Design review of a minibinder against a Pseudomonadaceae amidase

The target was an amidase from Pseudomonadaceae.

Target sequence: MKLFRRILLVLLVVLLGWGWHERENLWAFPDIISAYTAKEYCSCRYVMNNDAEYCRGYVKQWLPSELTDDSTQKLVSASGMGRSNSAQWQGERQGCRLKP

Starting binder: QLEKAKELISKASGEAKARLDTLAEILKKYSKSPSAKFNIKIIALNTEKDPEIAKLIVKFFELVQQ

All structures and changes in binding described here were predicted by computation, and none was measured.

The first mutant changed N to F at position 39, in the binder's third helix, where the asparagine had rested against target F29. It ranked higher than the starting design and became the reference, the design on which later substitutions were made and judged. The phenylalanine touched target I32 as well as F29, so a nonpolar side chain probably suited this hydrophobic patch better than an amide.

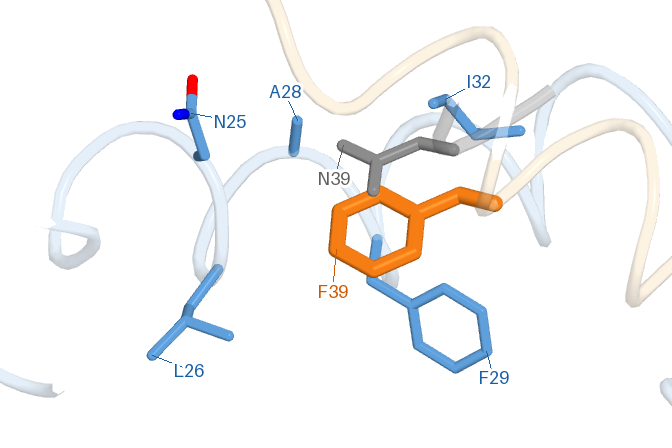
N to F at position 39 beside target F29 and I32, with the old side chain gray, the new one orange and target residues blue. Here and below, any dashes link polar atoms that lie close in one sampled model; the description keeps to bonds found in a majority of the models.

Two substitutions in that helix followed, A to M at position 36 and I to L at position 43. The alanine had grazed target I32, while the isoleucine had nestled among target F29, I32, I33 and Y36. The mutant ranked lower and was dropped. The methionine reached target N25 and I32, but the leucine met only target Y36 and W62, and its withdrawal from the hydrophobic patch may have been the cost.

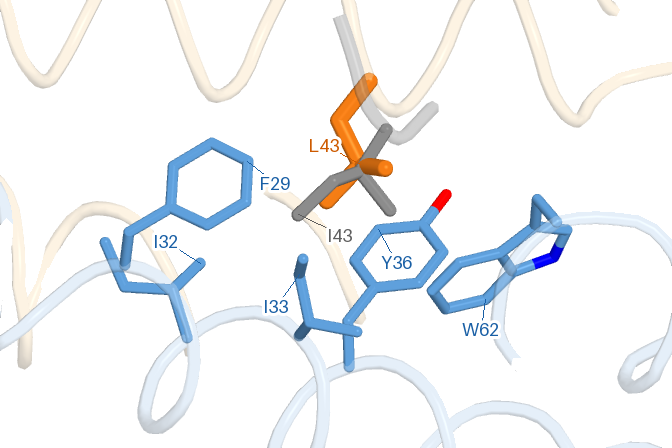
I to L at position 43 among target F29, I32, I33, Y36 and W62.

In the second helix, one mutant combined A to L at position 18, L to N at position 23, E to K at position 25 and I to R at position 26. Binder A18 had brushed target E40 and M48, binder L23 and I26 had touched target Y36, and binder E25 had formed salt bridges with target K39 and R97. It ranked far lower, with no reliable bound structure. Placing two positive charges near those basic residues plausibly caused repulsion.

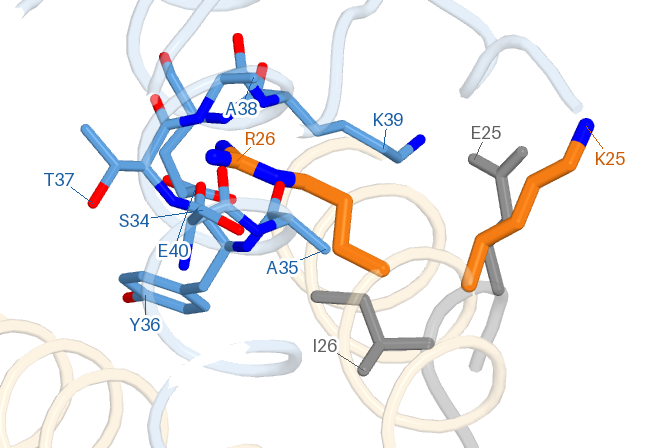
E to K at position 25 and I to R at position 26, overlaid on the reference pose near target Y36 and K39.

Next came G to S at position 14, E to R at position 25, P to L at position 34 and F to Y at position 39. On the target, the old residues had respectively skimmed M48, paired with K39 and R97, touched N25, and covered F29 and I32. This mutant fell far below the reference and could not be placed with confidence. The repeated charge reversal was a suspect, though it was not isolated.

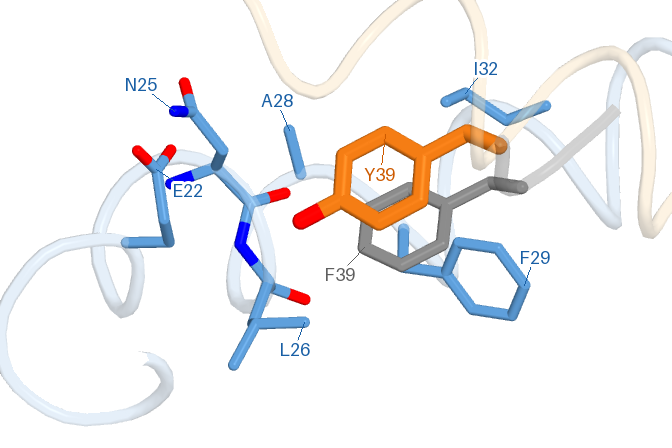
F to Y at position 39 near target N25, F29 and I32.

The loop between the second and third helices received S to I at position 33 and S to K at position 35. The first serine had hydrogen-bonded to target N25, which the second had only brushed. The ranking was essentially unchanged, and the reference stayed. The isoleucine lay against target A28, while the lysine formed a salt bridge with target E22 and a backbone hydrogen bond with target N25. These gains may have merely offset the lost serine bond.

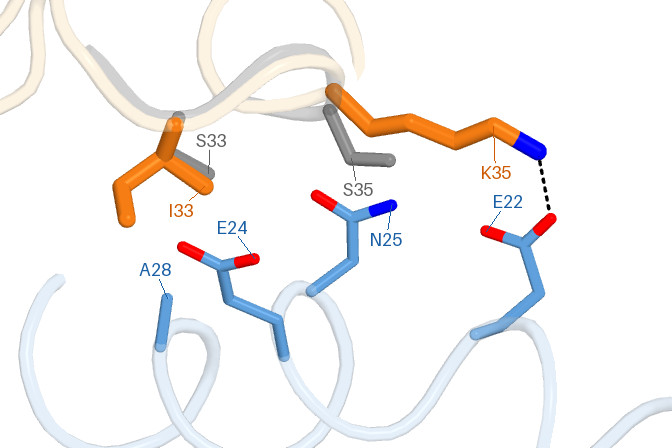
S to I at position 33 and S to K at position 35 near target E22, N25 and A28.

A to V at position 36 was then paired with I to L at position 43, replacing a faint contact with target I32 and a broad one with target F29, I32, I33 and Y36. The pair ranked lower. Valine added little, and leucine again shifted to target Y36 and W62. The same shift with two different partners suggested that isoleucine's branching close to the backbone fitted this site better.

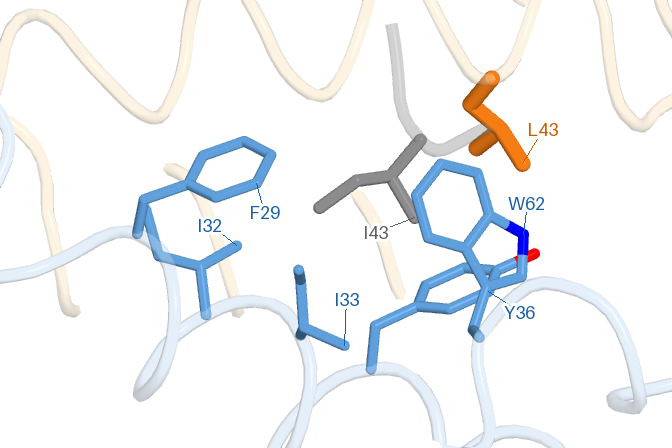
I to L at position 43 with target F29, I32, I33, Y36 and W62.

Another mutant carried K to S at position 11, S to K at position 35 and F to E at position 38. Only the serine had made contact, lightly, with target N25. It ranked about level with the reference and was not kept. The new lysine again paired with target E22, but an exposed salt bridge competes with water and may have been worth little here.

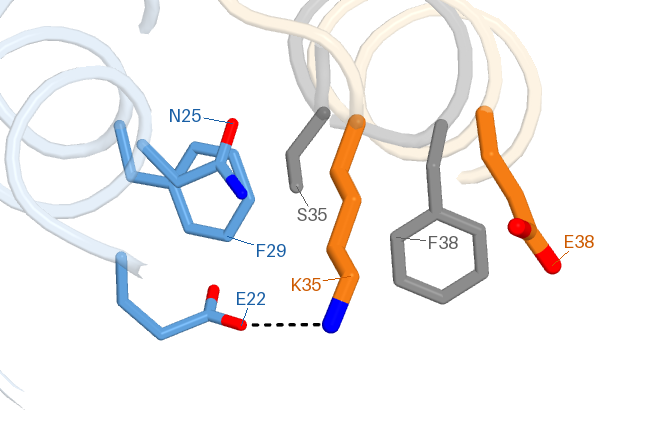
S to K at position 35 and F to E at position 38 near target E22, N25 and F29.

The next combination was D to Y at position 21, E to Y at position 25, I to F at position 40 and I to V at position 42. Both acids had paired with target K39 and R97, binder I40 had touched target I32, and binder I42 had lacked a steady partner. It ranked far lower, and its binding geometry was uncertain. Removing both negative charges opposite the basic patch was a likely contributor.

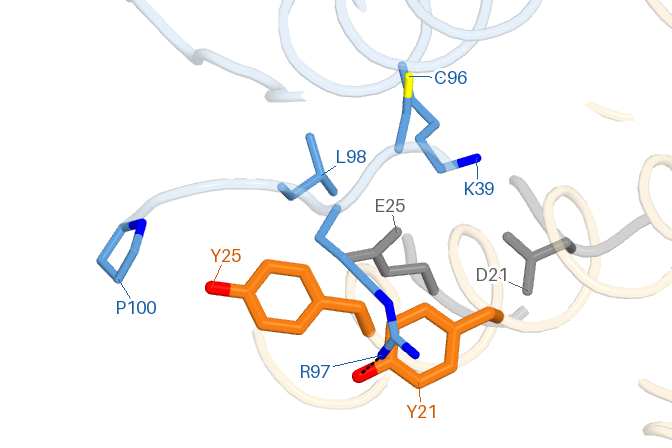
D to Y at position 21 and E to Y at position 25 near target K39, R97 and L98.

T to N at position 22, T to S at position 47 and K to T at position 49 were tried together. Binder T22 had contacted target Y36, K39 and E40, binder T47 had contacted target Y36, Y58 and Q61, and the lysine had made no lasting contact. A lower ranking resulted. The asparagine hydrogen-bonded to target K39, E40 and S43, and the serine touched target W62. Neither retained target Y36, suggesting that extra hydrogen bonds could not replace the threonines' packing.

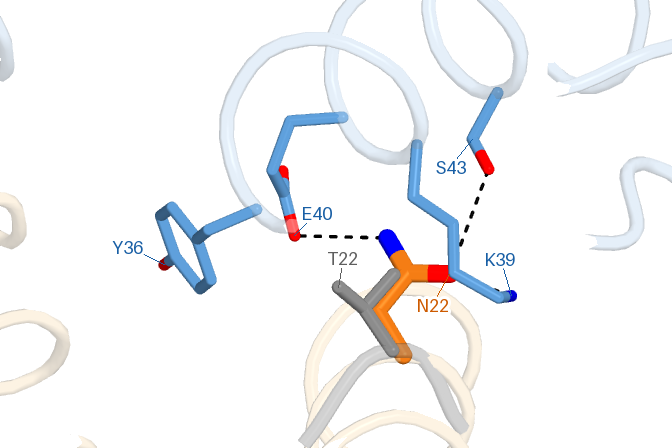
T to N at position 22 among target Y36, K39, E40 and S43.

The following mutant had A to P at position 5, A to V at position 18, I to L at position 26 and S to I at position 33. The first site had no steady target partner, while the others had respectively grazed target E40 and M48, touched target Y36 and bonded to target N25. It ranked higher, and all four were carried forward. The valine settled against target M48, the leucine against target A35 and Y36, and the isoleucine against target N25 and A28. Wider nonpolar coverage probably helped, though no single substitution could be credited.

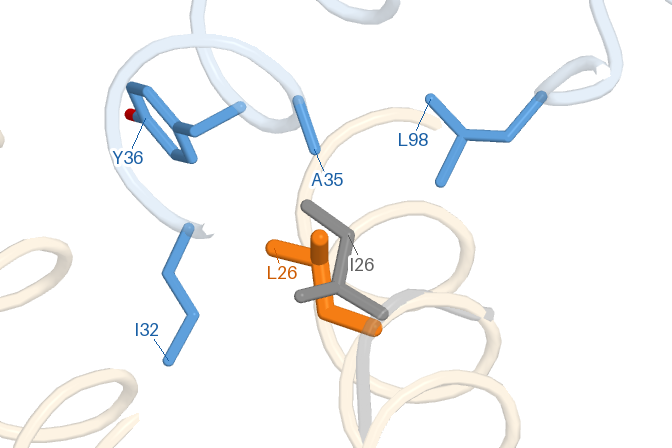
I to L at position 26 near target I32, A35, Y36 and L98.

On that background came K to G at position 32 and S to K at position 35. The old lysine had no stable contact, and the serine had just reached target N25 and A28. Ranking higher, this mutant became the reference. The glycine skimmed target E24, and the new lysine engaged target E22 and N25 as before. Since that lysine had appeared in two neutral mutants, it may have needed the altered loop, or the glycine may have helped by itself.

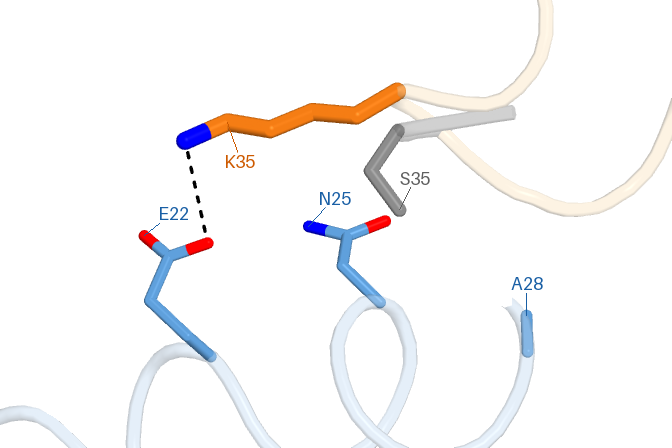
S to K at position 35 beside target E22, N25 and A28.

A lone substitution, F to T at position 39, removed the ring that had lain on target N25, F29 and I32. The ranking held about steady, and phenylalanine was retained. Threonine still touched target F29 and I32, whereas the original asparagine had reached only the former. Spanning both therefore seemed more important than being aromatic.

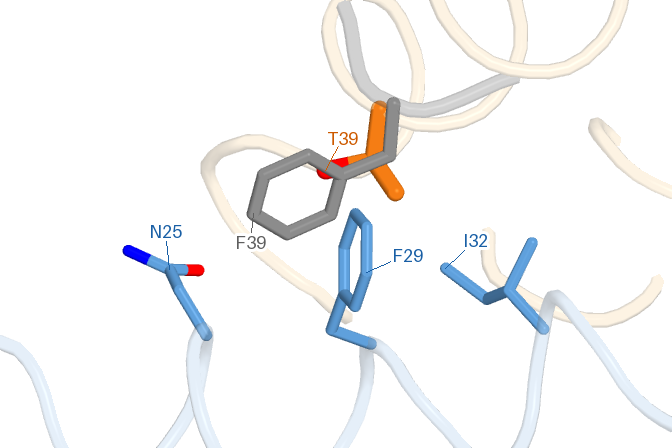
F to T at position 39 beside target N25, F29 and I32.

L to V at position 27, I to F at position 42 and Q to N at position 65 all replaced residues without steady target contacts. The mutant ranked higher and took over as the reference. Only the phenylalanine gained a partner, target F29. That aromatic contact was the most visible explanation, although the other substitutions could have acted through the binder's fold.

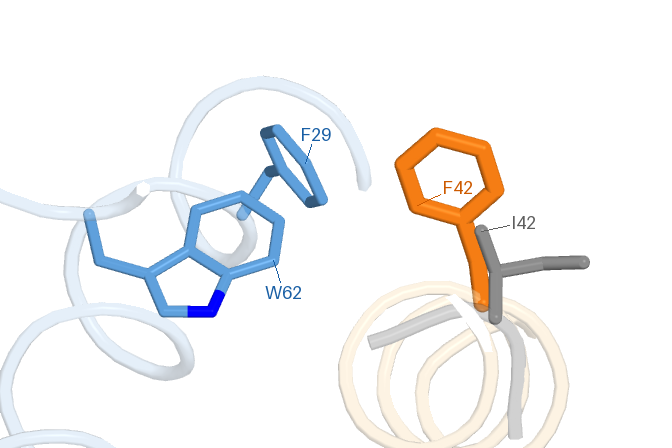
I to F at position 42 near target F29 and W62.

Then came T to Q at position 22, I to R at position 40, I to Y at position 43 and T to L at position 47. Both isoleucines had touched target I32, and both threonines target Y36, with hydrogen bonds from binder T22 to target E40 and from binder T47 to target Y36 and W62. The mutant ranked far lower and yielded no trustworthy complex. Larger side chains, one of them charged, may have overcrowded this closely packed region.

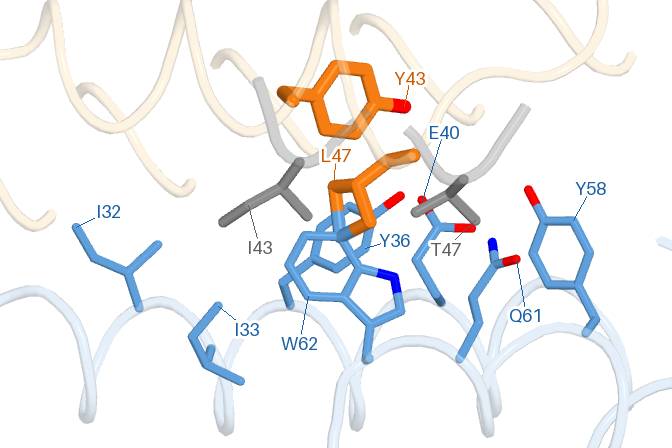
I to Y at position 43 and T to L at position 47 near target I32, Y36, Y58 and W62.

A further mutant combined T to A at position 22, E to L at position 25, I to R at position 33 and P to V at position 34. The threonine had bonded to target E40, the glutamate had paired with target K39 and R97, and both loop residues had lain by target E24 and N25. It too ranked far lower, with its placement unresolved. Losing neighboring polar anchors was one plausible cause.

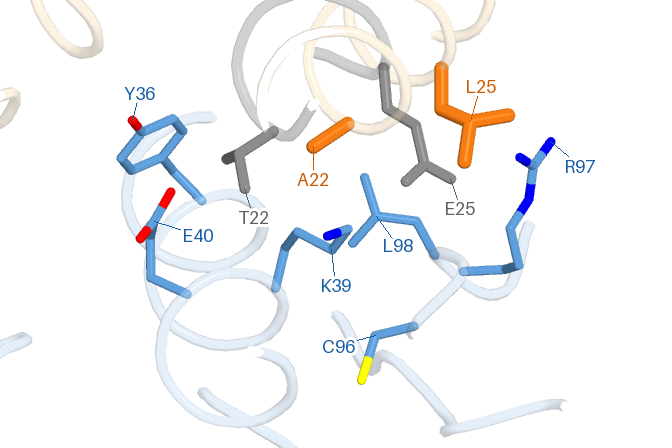
T to A at position 22 and E to L at position 25 near target K39, E40 and R97.

E to R at position 25 was next joined by L to N at position 26. The glutamate had held target K39, R97 and L98, and the leucine had covered target A35 and Y36. The pair ranked far below the reference, leaving no dependable contacts to inspect. Charge repulsion probably compounded a loss of nonpolar packing.

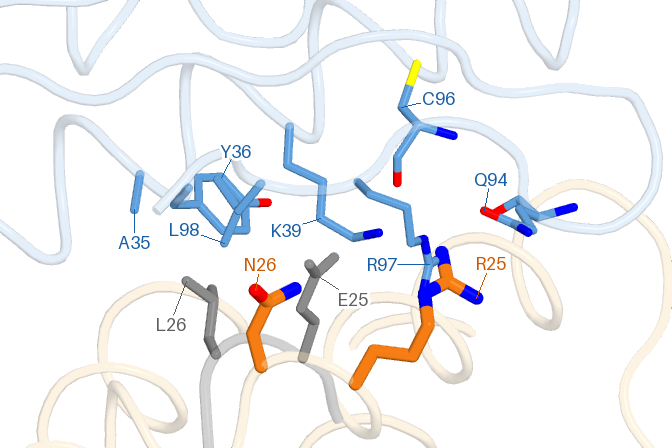
E to R at position 25 and L to N at position 26, overlaid on the reference pose near target Y36, K39 and R97.

E to P at position 15 and E to I at position 25 replaced one glutamate resting on target M48 and another bonded to target K39, R97 and L98. This mutant ranked lower. Both new residues kept those neighbors, but isoleucine could form neither the salt bridges nor the hydrogen bond to the backbone of target L98. Packing alone appeared insufficient there, though the proline may also have contributed.

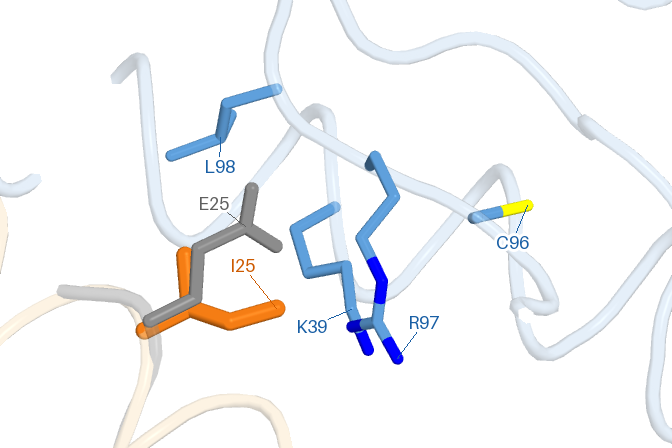
E to I at position 25 beside target K39, R97 and L98.

V to A at position 18 and K to S at position 35 restored two starting residues. The valine had touched target M48, and the lysine target E22 and N25. The reversion ranked lower. Alanine only grazed target E40, while serine stayed against target N25 without the lysine's bonds. At least one of the replaced residues thus seemed useful in this background.

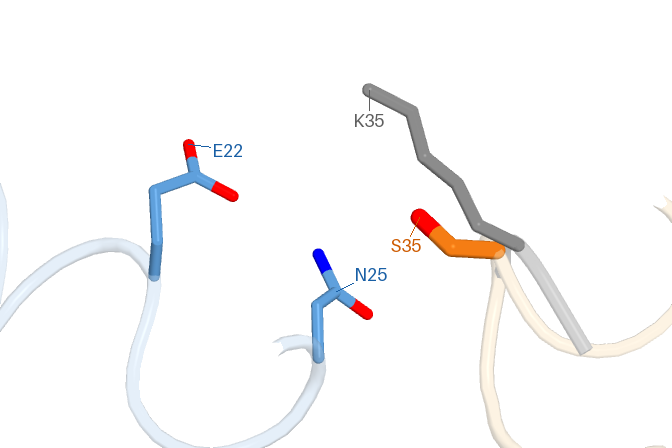
K to S at position 35 beside target E22 and N25.

E to K at position 25 was also made alone, replacing the acid that had engaged target K39, R97 and L98. It ranked lower and was discarded. The lysine touched only target R97, which also lost its salt bridge to binder D21. This supported a preference for negative charge here, and suggested that the steeper falls involving this position owed something to the accompanying substitutions.

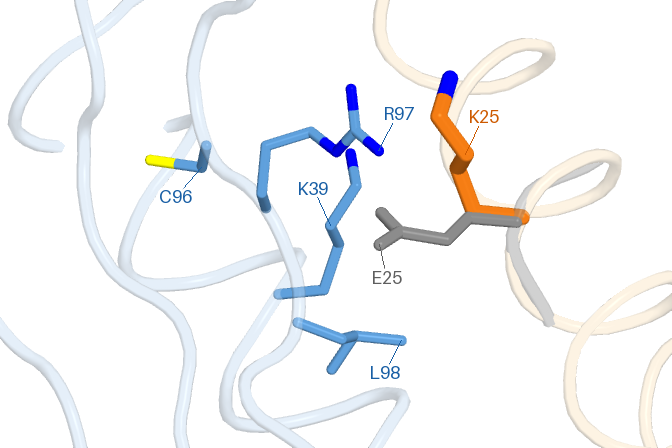
E to K at position 25 beside target K39, R97 and L98.

The best design overall was the reference established by the substitutions at positions 27, 42 and 65. It ranked far higher than the start, had a confidently predicted interface, and carried the new residues P5, V18, L26, V27, G32, I33, K35, F39, F42 and N65.

Final binder: QLEKPKELISKASGEAKVRLDTLAELVKKYSGIPKAKFFIKFIALNTEKDPEIAKLIVKFFELVNQ

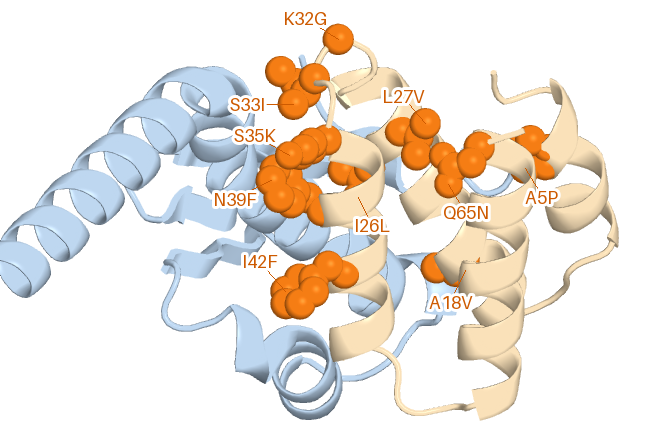
The final complex, with the target pale blue, the binder pale orange and side chains that differ from the start as orange spheres.

For this target, the predictions favored acids at binder positions 21 and 25, facing target K39 and R97, with the firmest evidence for glutamate at 25. They also favored nonpolar cover over target F29, I32, I33, A35 and Y36, supplied by binder L26, Y30, F39, I40, F42 and I43, although threonine served about equally at position 39. Threonines at binder positions 22 and 47 combined compact packing with hydrogen bonds. At the edges, binder V18 against target M48 and binder K35 against target E22 were favored, though only tested in combinations.

The predictions argued against a positive charge at binder position 25. Less directly, because the substitutions came in groups, they also disfavored an uncharged residue there, leucine at 43, polar residues at 26, and larger side chains at 22, 40, 43 and 47.